The target is a carrier domain of cyclosporin synthetase simA, from the fungus Tolypocladium inflatum. Its site is a largely helical surface that mixes charged and hydrophobic side chains, bordered by loops.

Target sequence: APRNDTEIVLCEEYADILGTEVGITDNFFDMGGHSLMATKLAARLSRRLDTRVTVKEVFDKPVLADLAASIEQGS

The binder is a 119-residue nanobody with this starting sequence: QVQLVESGGGLVQAGGSLRLSCGASGTDVSTAVMGWYRQASGKQRELVASIYMSGFISYADSVKGRFTISRDNAKNTVYLQMNSLKPEDTAVYYCKAATIEGDYLVTYWGQGTQVTVSS

A model of the two together, with the target as the first chain:
């Protein structure tokens, strides 16, 4: 998927899980995220984007735009 | 201003079909993630189907195989073909457009169209 699709989906899921509006440069953990939320995020992203998104990736790339770029590159 | 207008809802017997339309103005449906959501009386709004800018399509498990989302860029319209309808599909159906403007998510909703499936 193009980066814009992935960024939109991440924004929706970040906002829903964190309970607040977010921007693409926001860090999941700086916005109040914690490990249980990161697990939920990874599972929900995997379903919506039809690709494996791991909790490790959320920890490694907690800024939304960086995670989106990592997912788009897909390994 | 972005406006989304749903149409095509109505009363239909179980097993029947309806086609919902979401006409957009103020934005191109090809430059947004478009979705259909539904809300049954007394329940939370739930995602039914999405069509992404890339053309990728996702469905809720409860509608997979029965509903089809599509997009007509020339008419700036998104459709939801609903086949094999069940009473459980009764809800108000909403069209949603989601984009990134600047650094932030911007979401637009239609006013909804009622679908009622009788047994």
């Amino acid at each position: 998927a193009p980066r814009n699709d992935t960024e939109i989906v991440l924004c929706e899921e970040y906002a829903d899980i964190l309970g607040t509006e977010v921007g693409i440069t926001d860090n999941f953990f700086d916005m109040g995220g914690h490990s249980l939320m990161a697990t939920k995020l990874a599972a929900r992203l995997s379903r919506r984007l039809d690709t494996r998104v791991t909790v490790k990736e959320v920890f490694d790339k907690p800024v939304l735009a960086d995670l989106a770029a990592s997912i788009e590159q897909g390994s | 201003q972005v406006q989304l207008v749903e149409s095509g809802g109505g009363l239909v017997q179980a097993g029947g079909s309806l086609r919902l339309s979401c006409g957009a103005s103020g934005t191109d449906v090809s430059t947004a993630v478009m979705g259909w959501y539904r809300q049954a009386s007394g329940k939370q709004r739930e995602l039914v189907a999405s069509i992404y800018m890339s053309g990728f399509i996702s469905y809720a498990d409860s509608v997979k195989g029965r509903f089809t989302i599509s997009r007509d860029n020339a008419k700036n319209t998104v459709y939801l073909q609903m086949n094999s309808l069940k009473p459980e599909d009764t809800a108000v159906y909403y069209c949603k457009a989601a984009t990134i403007e600047g650094d932030y998510l911007v979401t637009y909703w239609g006013q909804g169209t009622q679908v009622t499936v009788s047994s």

Residues are numbered sequentially along each chain, without an antibody numbering scheme. At the start, the binder's CDR2 lies mainly against target D5 and its neighbors and reaches R48 and D50, while CDR3 covers target I8, C11, E12 and the loop from V22 to I24.

All structures here are computed models, and every outcome is a prediction drawn from them, not a measurement. Each variant is compared with the baseline, the best design up to that point.

## Position 101

Binder E101, in CDR3, has no lasting contact with the target. What does E101S do?

Predicted affinity is higher, and the variant becomes the baseline. Serine makes no steady contact either, but binder L47 and S50 now engage target R48, and binder A98 meets target E12. The effect appears indirect, perhaps because losing a negative charge suits an acidic site.

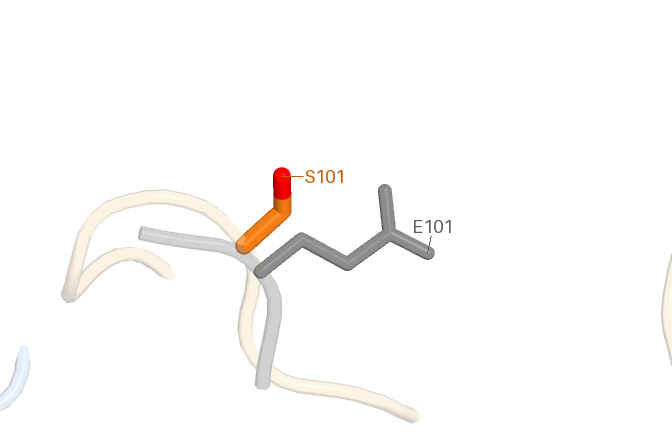
E101S, with no target residue near enough to draw; close-ups show the old side chain in gray, the new in orange and target residues in blue. The close-ups each come from a single predicted structure, whose polar contacts are dashed; the text counts only contacts that most of the models share.

## Position 50

Binder S50, in CDR2, now hydrogen-bonds to target R48. How does S50Y compare?

It ranks far worse, and the model cannot place the binder reliably. A tyrosine ring may simply be too large for the space that serine occupies.

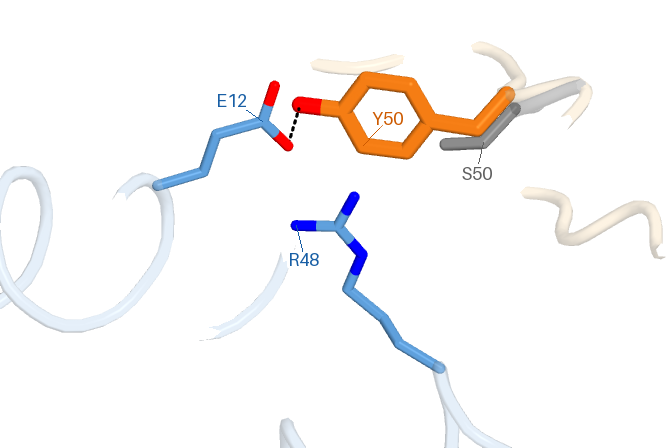
S50Y with target E12 and R48.

## Position 53

Binder M53, in CDR2, touches target N4, D5 and I8, and its backbone hydrogen-bonds to D5. What follows from M53R?

The variant scores far below the baseline. Arginine adds a salt bridge to target D5 and a hydrogen bond to the R3 backbone, but no longer touches I8, and binder V33 loses D5. The new polar bonds probably fail to repay the lost packing and the cost of stripping water from a charge.

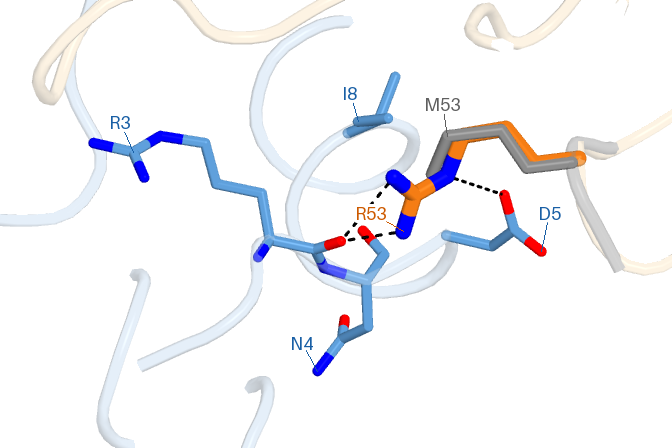
M53R with target R3, N4, D5 and I8.

## Position 96

Binder K96, in CDR3, forms a salt bridge with target E12. What is the effect of K96H?

Predicted affinity is much lower. Histidine only grazes target E12, and the bond from binder S50 to target R48 disappears. Shorter and mostly uncharged, histidine seems unable to replace lysine as the glutamate's partner.

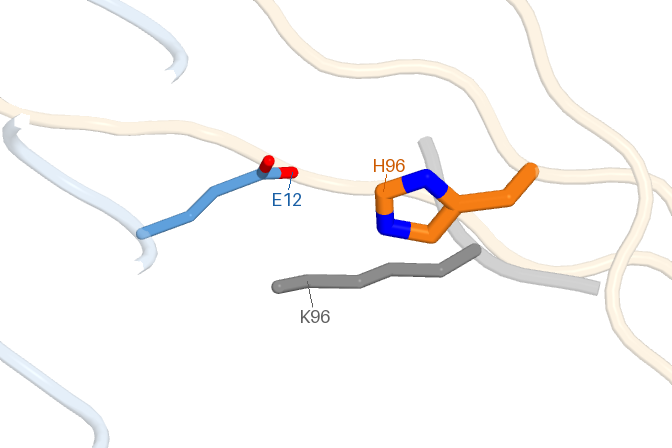
K96H with target E12.

## Position 54

Binder S54, in CDR2, hydrogen-bonds to target D5 through both backbone and side chain. Where does S54Y rank?

It ranks about level with the baseline, which stays. Tyrosine keeps the backbone bond and lies against target R3, N4, D5 and I8. The binder shifts: its Y52 gains target I8 and E12, while its V33 loses D5 and I8 and its S50 loses R48. Gains and losses appear to cancel.

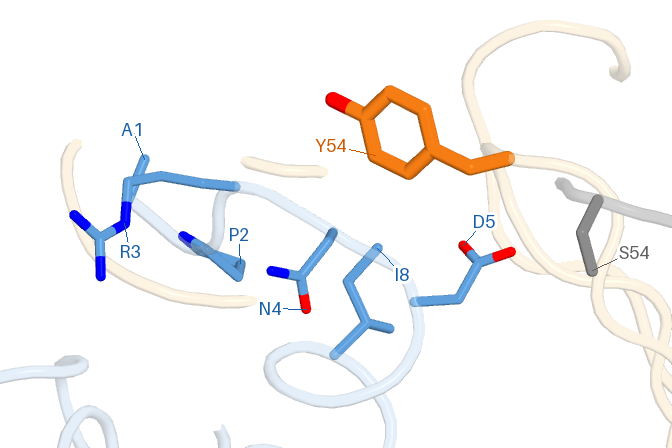
S54Y with the target stretch from A1 to D5, and I8.

## Position 54 again

S54R gives the same binder serine, with its bonds to target D5, a positive charge. How does it fare?

The mutation is predicted to destabilize the complex. Arginine keeps the backbone bond, forms salt bridges with target D5 and E72, and hydrogen-bonds to T6, while binder A98 loses target E12. The contacts alone do not explain the decline, though exposed salt bridges often contribute little.

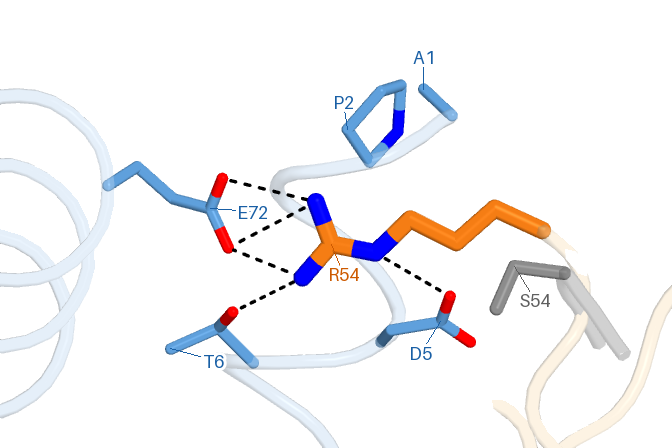
S54R with target P2, D5, T6 and E72.

## Position 100

Binder I100, in CDR3, rests against target E7, I8 and I24. What happens with I100Y?

The variant falls far below the baseline and yields no dependable binding geometry. This partly hydrophobic patch probably fits a compact, branched side chain better than a long ring with a polar tip.

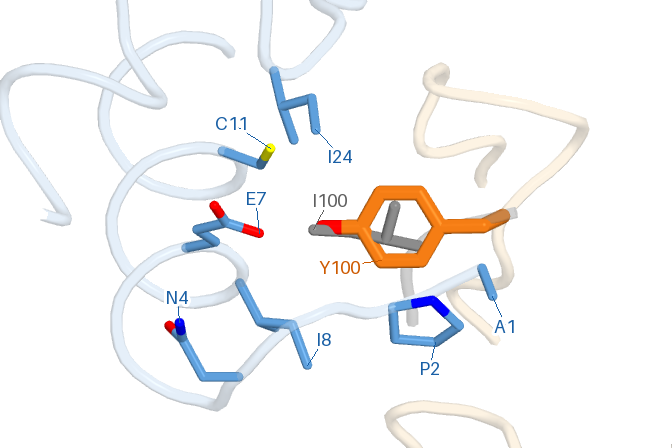
I100Y with target E7, I8, C11 and I24.

## Positions 54 and 104

Binder S54 bonds to target D5, and binder Y104, in CDR3, lies against target V22 and G23. What does S54T+Y104V do?

Predicted affinity is essentially unchanged, and neither mutation is kept. Threonine preserves the bonds to target D5 and touches P2, while valine only brushes V22 and G23. The ring at binder position 104 may be dispensable, although the two mutations could be offsetting each other.

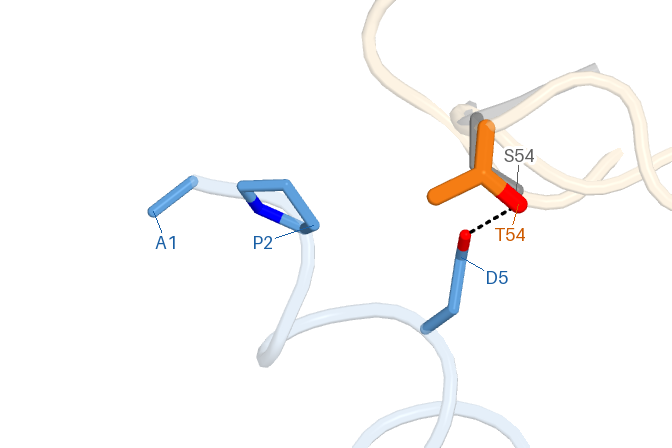
S54T with target A1, P2 and D5.

## Positions 99 and 105

In CDR3, binder T99 just grazes target I8. Binder L105 sits against target C11 and E12 and shares a backbone hydrogen bond with V22. How does T99S+L105F compare?

It ranks worse. Serine still grazes target I8 and phenylalanine still meets C11 and E12, but the V22 bond is gone and binder Y104 loses target G23. The ring may push CDR3 off the target loop, though the pairing prevents assigning the loss to either mutation.

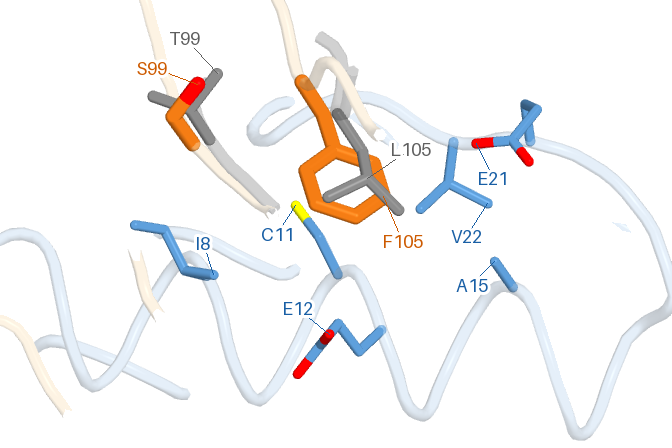
T99S+L105F with target I8, C11, E12 and V22.

## Position 105

What if L105Y alone replaces the binder leucine that contacts target C11, E12 and V22?

Predicted affinity drops sharply, and no trustworthy arrangement of the complex emerges. Tyrosine's bulk and hydroxyl plausibly conflict with a snug space between the target's helix and loop.

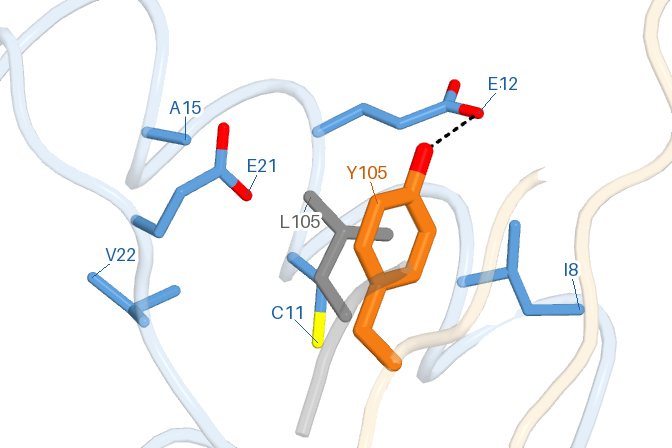
L105Y with target C11, E12, A15 and V22.

## Position 52

Binder Y52, in CDR2, touches target D5 and V9 and hydrogen-bonds to the R48 backbone. What comes of Y52K?

The variant scores about the same as the baseline and is not adopted. Lysine retains only the D5 contact. Binder V33 loses target D5, while binder Y37 gains a hydrogen bond to target E12. That bond, or a positive charge near acidic residues, may make up for the missing ring.

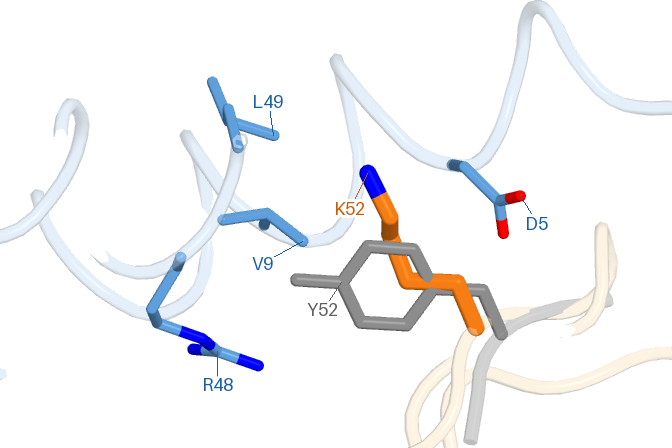
Y52K with target D5, V9, R48 and L49.

## Position 105 again

L105E puts an acid in place of the binder leucine beside target C11, E12 and V22. What is the result?

It ranks far worse, with the binder's placement left uncertain. Glutamate is close to leucine in size, but it would trade a hydrophobic contact for a negative charge beside target E12, a likely source of repulsion.

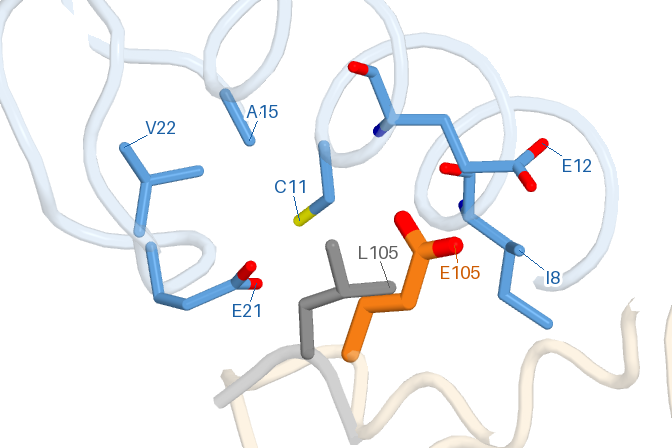
L105E laid onto the baseline's pose, with target C11, E12, E21 and V22.

## Positions 53 and 107

Binder M53 contacts target N4, D5 and I8, whereas binder T107, in CDR3, has no steady partner. How does M53Y+T107R fare?

The pair is predicted to destabilize the complex greatly, and the model settles on no reliable pose. A rigid ring could crowd the target helix where methionine can bend, but the arginine may also contribute.

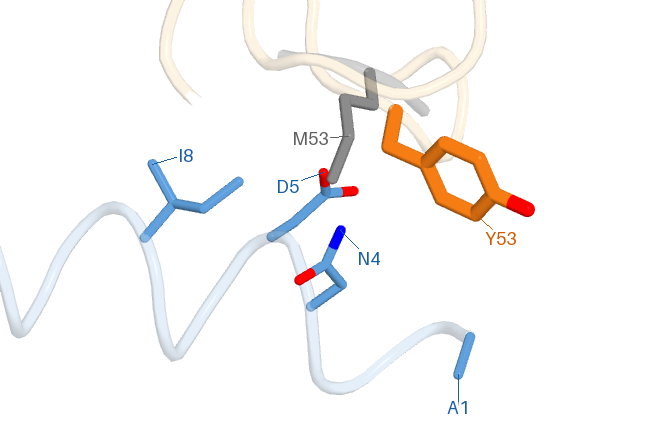
M53Y with target A1, N4, D5 and I8.

## Position 100 again

I100F places a purely hydrophobic ring where binder I100 meets target E7, I8 and I24. Where does it rank?

It lands far below the baseline, without a credible docked structure. Since phenylalanine fares as poorly as tyrosine, ring size or shape is a likelier cause than the hydroxyl.

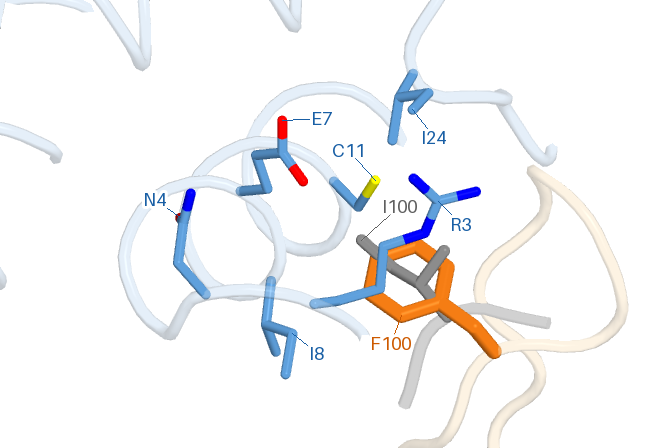
I100F with target E7, I8, C11 and I24.

## Position 107

Binder T107 makes no persistent contact with the target. What does T107N do by itself?

Predicted affinity is lower. Asparagine also finds no steady partner. Binder L105 gains target I8, but binder L47 and S50 lose target R48, and binder A98 loses target E12. These are the contacts that arrived with E101S, suggesting that threonine helps set the shape of CDR3 and thus how the binder sits.

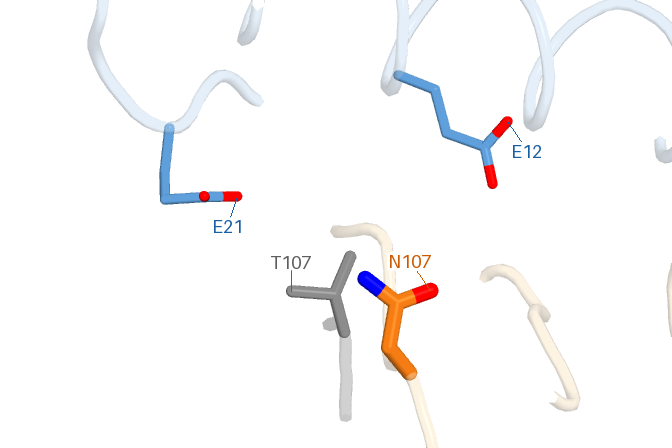
T107N with target E12 and E21.

## Another residue at 105

How does L105H compare with the binder leucine that touches target C11 and E12 and bonds to V22?

The variant scores far below the baseline, and its binding mode is unresolved. Histidine is both flat and polar. Together with the other substitutions here, this points to a space suited to an aliphatic side chain.

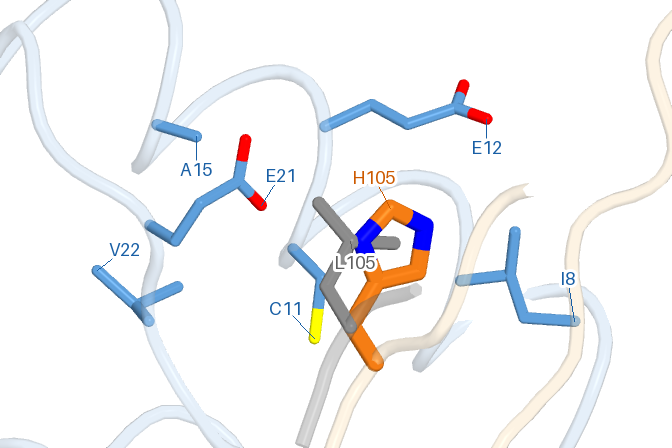
L105H with target C11, E12, A15 and V22.

## Position 58

Binder S58, in CDR2, makes only glancing contact with target R47 and R48. What is the effect of S58Y?

Predicted affinity is much higher, and S58Y joins E101S in the baseline. Tyrosine lies against both target arginines. Aromatic rings pair well with arginine's long chain and flat, charged tip, and this one probably fills space that serine left open.

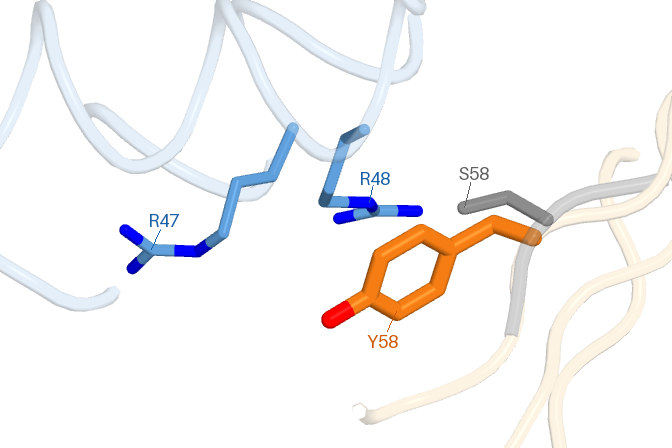
S58Y with target R47 and R48.

## Positions 53 and 104

Binder M53 touches target N4, D5 and I8, and in this baseline binder Y104 touches target G23. What does M53I+Y104K do?

The variant ranks better, and both mutations are kept. Isoleucine retains the backbone bond and packing with target D5 but gives up N4 and I8, while lysine only skims V22 and G23. The contacts do not account for the gain. A less flexible side chain at binder position 53, or a positive charge near an acidic target, might help, but neither mutation is tested alone.

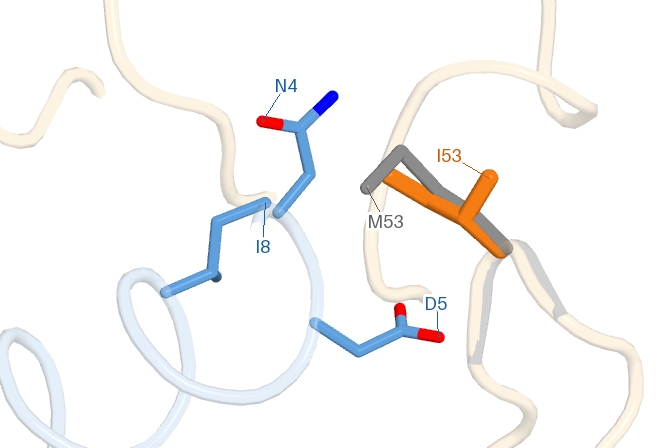
M53I with target N4, D5 and I8.

## What the target wants

The best design carries E101S+S58Y+M53I+Y104K. It ranks far better than the starting nanobody, and its interface is modeled with confidence.

Final sequence: QVQLVESGGGLVQAGGSLRLSCGASGTDVSTAVMGWYRQASGKQRELVASIYISGFIYYADSVKGRFTISRDNAKNTVYLQMNSLKPEDTAVYYCKAATISGDKLVTYWGQGTQVTVSS

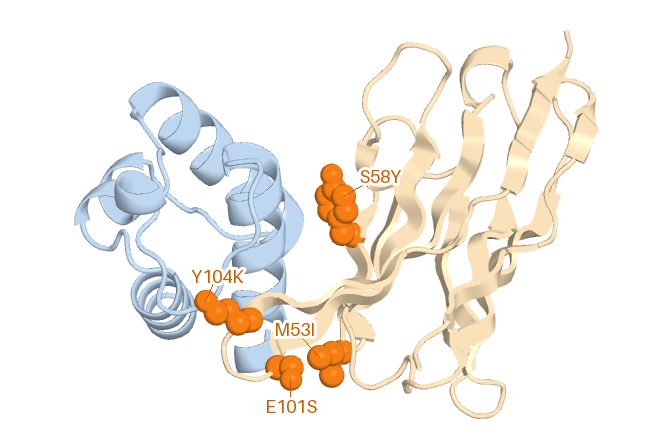
The whole final complex, with the target in pale blue, the binder in pale orange and side chains that differ from the start as orange spheres.

The predictions favor an aromatic ring at binder position 58 against target R47 and R48, the clearest single gain. They favor lysine at binder position 96 to pair with target E12, and aliphatic side chains in CDR3: I100 against target E7, I8, C11 and I24, and L105 against target C11 and E12. Backbone hydrogen bonds from binder D103 and L105 to target I24 and V22 hold this loop alongside the target's.

Around target D5, the models favor backbone bonds from binder positions 53 and 54, with a nonaromatic hydrophobic residue at 53. Serine suffices at 54, although tyrosine, and threonine in a paired variant, are tolerated. Binder positions 52 and 104 also appear permissive. Away from direct contact, serine is preferred to glutamate at binder position 101, and threonine to asparagine at 107.

The predictions argue against rings at binder positions 50, 100 and 105, an acid at 105, histidine at 96, and arginine at 53 or 54, even though it forms salt bridges there. On this target, fitting the available space seems to matter more than adding contacts.